Biochemist: The site is largely greasy, with aromatic and aliphatic side chains interrupted by acidic and polar groups. A binder has to cover the hydrocarbon without leaving those groups short of partners. The protein is an XRE-family helix-turn-helix domain from a Streptococcus DNA-binding transcriptional regulator, and the binder is a 91-residue minibinder.

Target: MKNNTIQLSKNIKKHCLMKDMSQNELALRIGVSHQAISKWEIGENFPDFMSLISLAQLFEVSLDSLVYQDDLLF

Starting binder: LKKPEARRRRRRRLAEQAPEIYREAQRVAKRIYRPLNGGDDRDFDGVIRLIRRDFNIILARYANYDDDNEAIIRIAVEIYRIILRILRERA

The two are predicted to dock like this:
């Protein structure tokens, strides 16, 4: 059984890499500053609820996967 | 006579934030629902009523947690699961 650890910061970074998307490109698509994206990727800040949904929709994954997936490549 | 309001943030429980979290849940549900229903909100009141019921169950589970980002993220995931289930059942 996988633990219920939040992996959000790591998974945002991994999904950007998988989509070949820069922080600036993600920021434009989500409607936030690229500094906000950077802080999310290092865990300094967390997205609000609407931004979480926008990320999940953009990356085409469930919010469960975005937040909790520890082995993203599976 | 005035109270120092700047210090209340440090001790808030998630139950005190319930109205704000619920409003976010409604916005999320509408954002997911509108593309599926061509922008028509007529059926949305039923979705909101079901979300309210299940949201209260989730909030009761987290009632004694402090207001922190981890708890809020976990609640967001649970609300998202509810929204998707309801929308799938109504499709």

Structural biologist: Every structure and binding outcome here is computed by a prediction model, not measured. Initially, the binder's helix 1 lies against target F49, M50 and I53. Its helix 3 reaches from target I6 and F46 across to L63, D64, V67 and Y68.

Biochemist: Will the target be bound less tightly after V77->Y?

Structural biologist: Yes, far less tightly, the model predicts. Binder V77, on helix 3, nestles among target L63, D64, V67 and Y68. The mutant cannot be placed reliably, so it has no contacts to interpret. I infer that a tyrosine ring is too large for that space.

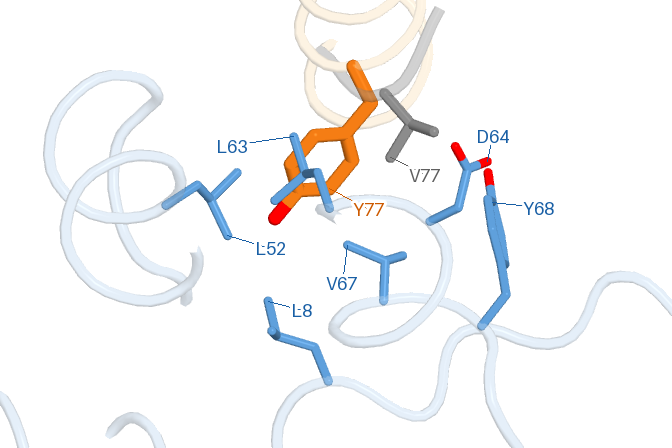
V77->Y laid onto the earlier pose near target L63, D64, V67 and Y68, with the old side chain gray, the new one orange and target residues blue. Dashes in these pictures mark polar contacts in a single prediction; the description keeps to bonds found in a majority of the models.

Biochemist: I only have budget for mutants predicted to bind better. Does V28->A qualify?

Structural biologist: It doesn't; predicted binding is about flat. On helix 1, V28 touches target F49, M50 and I53. Alanine retains only F49, but binder I32 now meets I53, which may compensate. The starting design remains the running best.

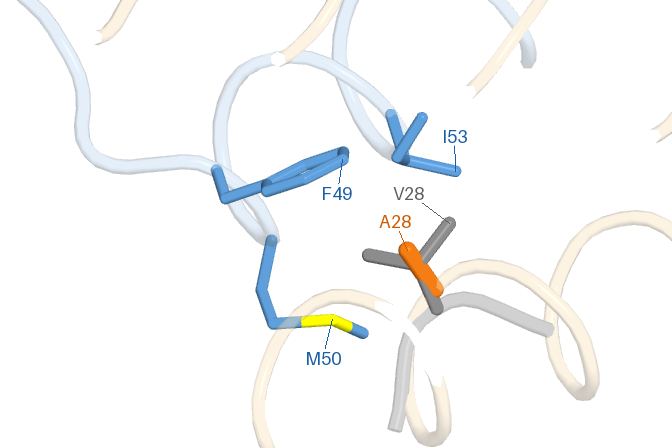
V28->A with target F49, M50 and I53.

Biochemist: Is the V77->I mutant predicted to be the better binder?

Structural biologist: No, it is predicted to be far worse, again with no dependable pose. Isoleucine keeps valine's greasy, branched character and adds just one carbon. That suggests the space bounded by target L63, D64, V67 and Y68 is already full.

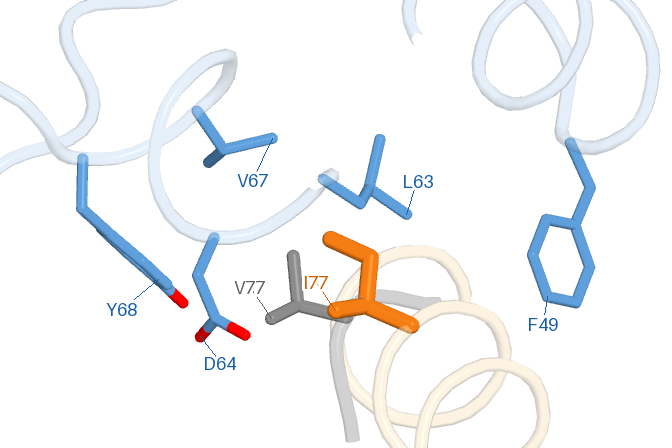
V77->I laid onto the earlier pose, with target F49, L63, D64, V67 and Y68.

Biochemist: Are R27->F, V28->L and R31->I together expected to increase affinity?

Structural biologist: No, little change is expected, so they are not kept. All lie on helix 1. F27 rests on target M50, which arginine only grazed. L28 keeps I53 but gives up F49 and M50, while I31 keeps M50 and loses arginine's hydrogen bond to S54. The gains and losses may simply cancel.

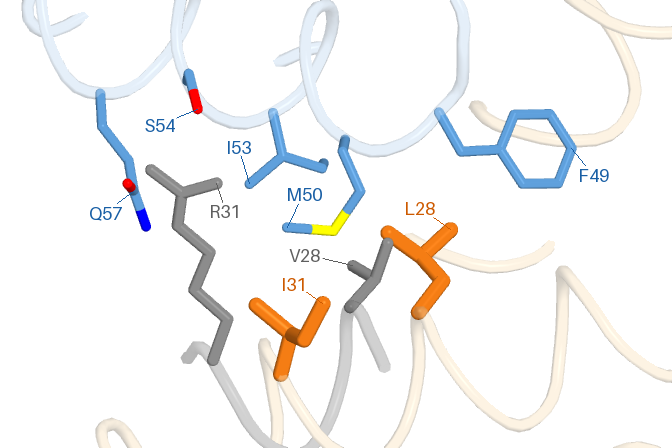
V28->L and R31->I with target F49, M50, I53 and S54.

Biochemist: In the model, does Y80->F tighten or loosen the complex?

Structural biologist: It loosens the modelled complex. Y80, on helix 3, lies against target I53, S62 and L63. Phenylalanine keeps the two hydrophobic partners but loses S62, and binder R74 stops touching target N4. Only a hydroxyl is removed, so I suspect this spot prefers a side chain with a polar end.

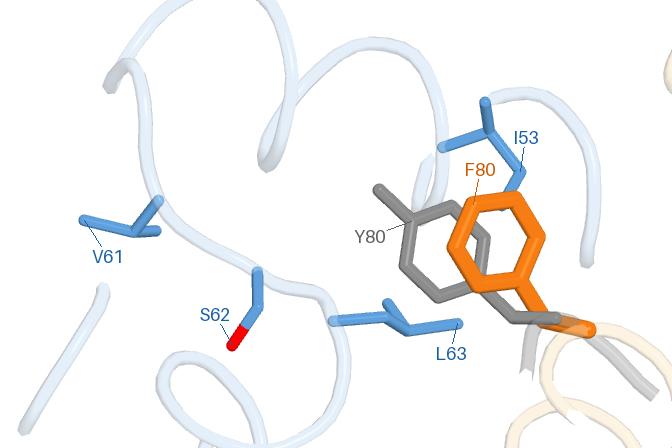
Y80->F with target I53, S62 and L63.

Biochemist: Will the target be bound less tightly after E70->F, R74->E and I79->V?

Structural biologist: Yes, predicted binding is far weaker, with no trustworthy pose. In the running best, these helix 3 residues do different jobs. E70 touches target I6, and I79 touches F49. R74 lies along N4, I6 and Y68 and hydrogen-bonds to the N4 backbone. With all of them changed, I can't assign the blame.

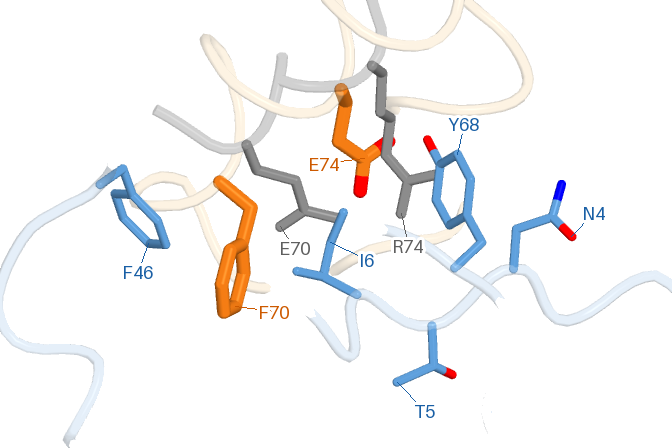
R74->E and E70->F with target N4, I6, F46 and Y68.

Biochemist: On my budget, does R74->I alone qualify?

Structural biologist: It doesn't; predicted binding drops sharply, and the model finds no convincing placement. Isoleucine lacks arginine's reach, and its side chain cannot hydrogen-bond to the target N4 backbone. This design may depend on that attachment. The running best is still the starting sequence.

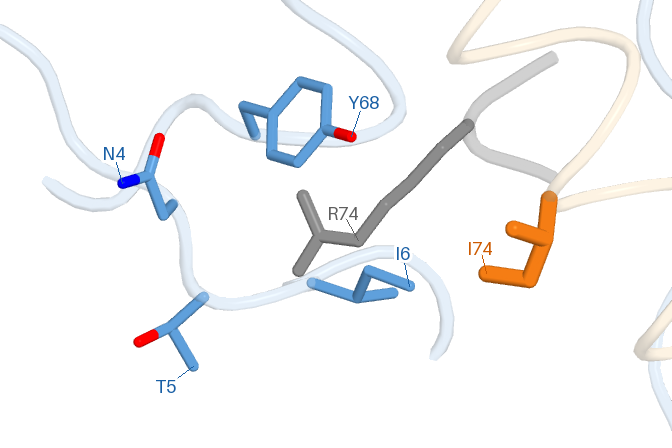
R74->I with target N4, I6 and Y68.

Biochemist: Is the Y80->E mutant predicted to be the better binder?

Structural biologist: Yes, predicted better, and it becomes the running best. Glutamate gives up tyrosine's contact with target I53, keeps S62 and L63, and adds hydrogen bonds to the backbone of L63 and D64. Those residues begin a helix, where exposed amide NH groups suit a carboxylate, which is probably the benefit. Elsewhere, binder I32 picks up I53 and L63, and binder D67 meets F46, while V28 loses M50 and I79 loses F49.

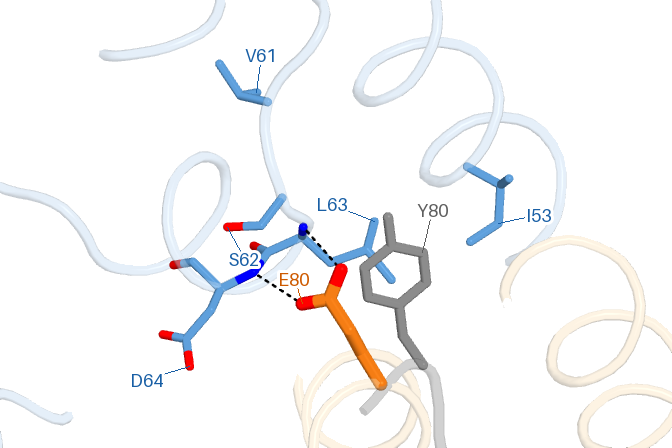
Y80->E with target I53, S62, L63 and D64.

Biochemist: Are I21->N, V28->W and R74->I together expected to increase affinity?

Structural biologist: Yes, an increase is expected, and all three join E80 in the running best. On helix 1, I21 only brushed target F49, and asparagine makes no lasting contact. W28 keeps F49 but not I53. I74 keeps I6, giving up Y68 and the hydrogen bonds to N4 and Y68. Packing shifts too: binder R31 and I32 gain F49 and I73 gains L8, while binder E24 and I75 leave F49 and binder D67 leaves F46.

No single mutation can take the credit. R74->I was very damaging alone in the starting design, so its effect seems to depend on context. Perhaps E80 or the rearranged packing makes arginine's grip dispensable.

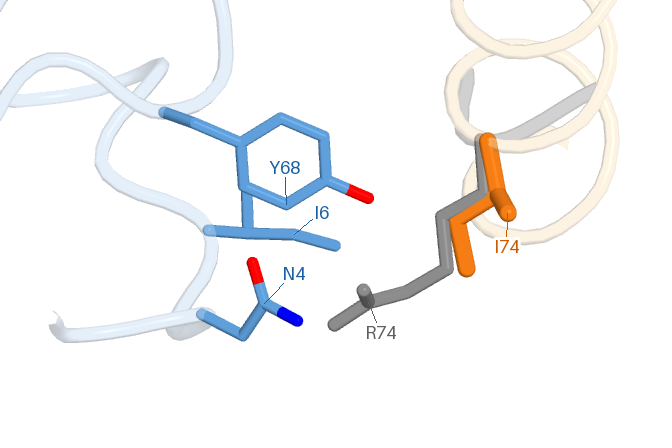
R74->I with target N4, I6 and Y68.

Biochemist: In the model, does A76->M tighten or loosen the complex?

Structural biologist: It loosens the modelled complex and is not kept. A76, on helix 3, touches only target F49. Methionine also reaches L52, I53 and L63, but binder I32 loses F49 and I73 loses L8. The longer side chain plausibly props the surfaces apart, gaining contacts at its neighbours' expense.

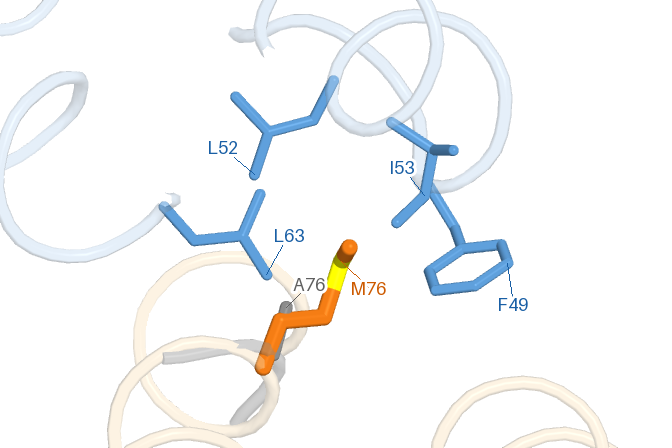
A76->M with target F49, L52, I53 and L63.

Biochemist: Will the target be bound less tightly after E24->Q?

Structural biologist: No, about equally tightly in the prediction. In the running best, this helix 1 position has no persistent target contact, and glutamine makes none either. Removing a charge there appears to matter little, so E24 stays.

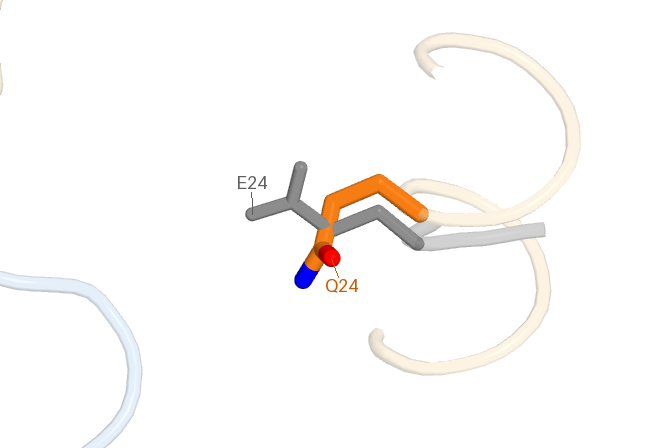
E24->Q, with no target residue close enough to be drawn.

Biochemist: Does the combination of A15->K, Q17->R and I73->V earn a place in my budget?

Structural biologist: It doesn't; computed binding is essentially level, and the running best stands. Positions 15 and 17, on helix 1, do not engage the target before or after. On helix 3, V73 meets the same target residues as isoleucine: L8, F46, L52 and V67. That hydrophobic patch seems to accept a slightly smaller side chain.

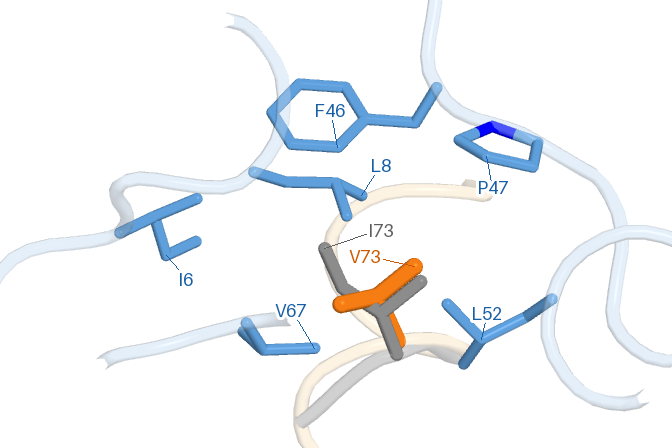
I73->V with target L8, F46, L52 and V67.

Biochemist: Is the mutant with W28->V, P35->S and E80->Y predicted to be the better binder?

Structural biologist: No, predicted far worse. V28 still touches target F49, and position 35 on helix 1 only skims Q57 either way. Y80 stays against S62 and L63 but lacks the backbone hydrogen bonds to L63 and D64. Binder N69 also loses P47 and its bond to the F46 backbone, and I73 loses L8. Losing glutamate is a likely contributor, given its earlier effect alone, but the other mutations may share the cost.

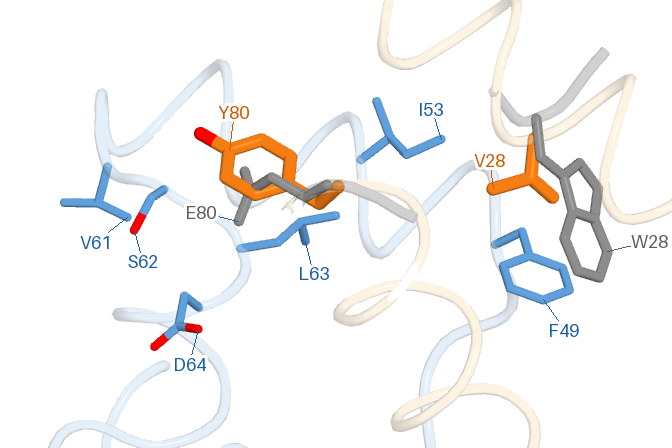
E80->Y and W28->V with target F49, S62, L63 and D64.

Biochemist: Are N69->H, V77->L and E80->D together expected to increase affinity?

Structural biologist: No, a large decrease is expected, with no credible pose. All are on helix 3. N69 normally hydrogen-bonds to the target F46 backbone and lies against F46, P47 and D48, an arrangement histidine may not reproduce. Leucine enlarges position 77, as tyrosine and isoleucine did. Aspartate keeps the charge at 80 but may fall short of the L63 and D64 backbone. These explanations can't be separated here.

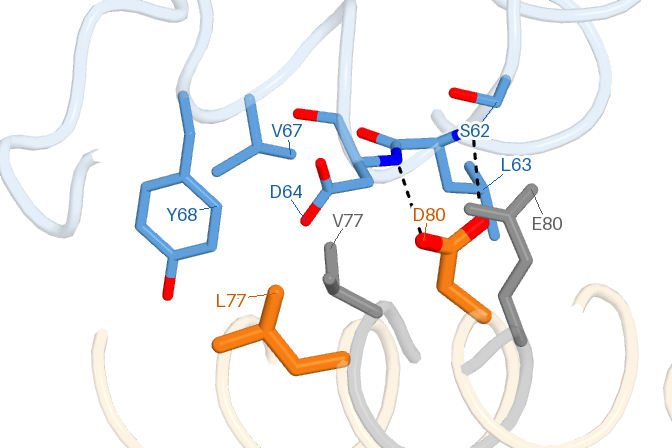
E80->D and V77->L with target S62, L63, D64, V67 and Y68.

Biochemist: In the model, does E70->Y tighten or loosen the complex?

Structural biologist: Neither; modelled binding hardly changes, so E70 stays. Glutamate and tyrosine at this helix 3 position both touch target I6 and F46. The ring finds no new partner, and apparently offers little beyond what glutamate's methylenes provide.

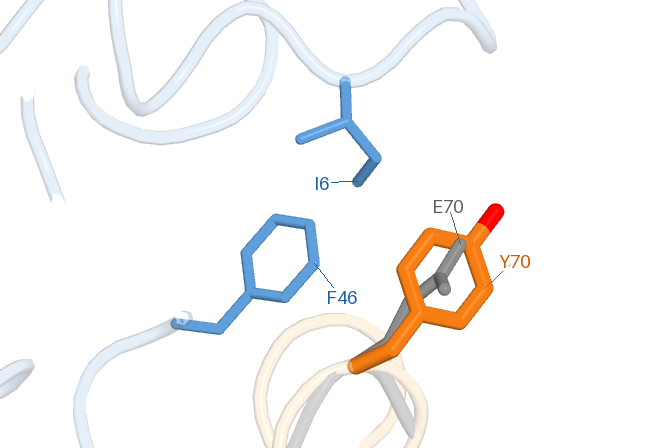
E70->Y with target I6 and F46.

Biochemist: Will the target be bound less tightly after I72->V?

Structural biologist: No, the prediction is about equal, and the mutation is not kept. Both side chains contact target F49 from helix 3, so isoleucine's extra carbon seems unnecessary for that packing.

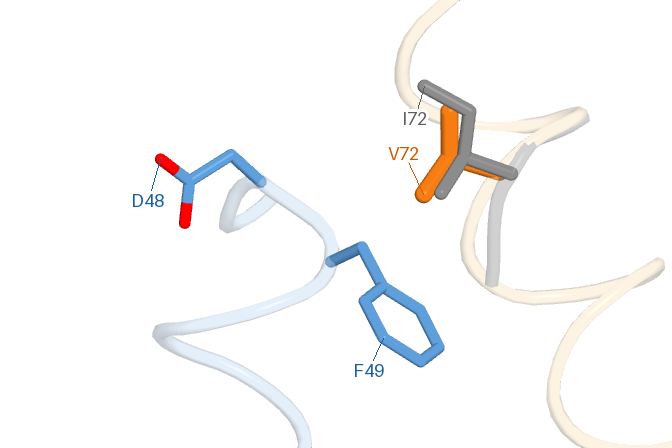
I72->V with target D48 and F49.

Biochemist: Which design comes out best overall?

Structural biologist: The one carrying I21->N, V28->W, R74->I and Y80->E. It is predicted to bind far better than the starting design, and its interface is modelled with confidence.

Final binder: LKKPEARRRRRRRLAEQAPENYREAQRWAKRIYRPLNGGDDRDFDGVIRLIRRDFNIILARYANYDDDNEAIIIIAVEIERIILRILRERA

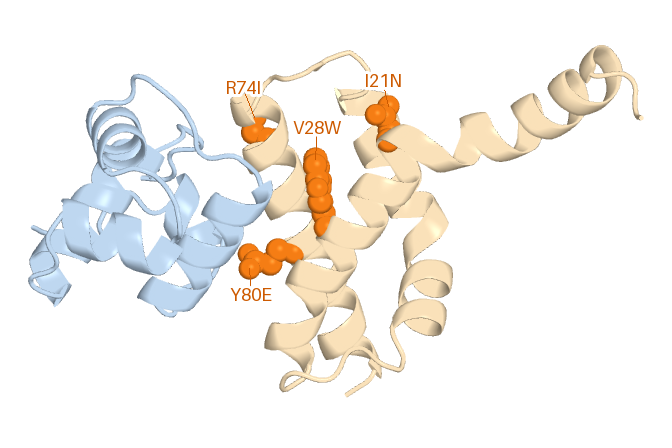
The whole final complex, with the target pale blue, the binder pale orange and side chains that differ from the start as orange spheres.

Biochemist: So what does this target want from a binder?

Structural biologist: The predictions favor a close hydrophobic fit with well-placed polar anchors. Target F49 is surrounded by binder W28, R31, I32, I72 and A76, with I32 also covering I53 and L63. Binder 73 suits isoleucine or valine against target L8, F46, L52 and V67.

The best-supported polar choice is glutamate at binder 80, bonding to the target L63 and D64 backbone. Binder N69 bonds to the F46 backbone and R81 forms a salt bridge with target D64, though neither is changed in isolation. Binder 70 and 72 tolerate some variation, and isoleucine at 74, against target I6, is supported only alongside the other retained mutations.

The predictions favor keeping alanine at binder 76 and valine at 77. They argue against extra bulk at either position, and against trading the glutamate at 80 for an aromatic ring.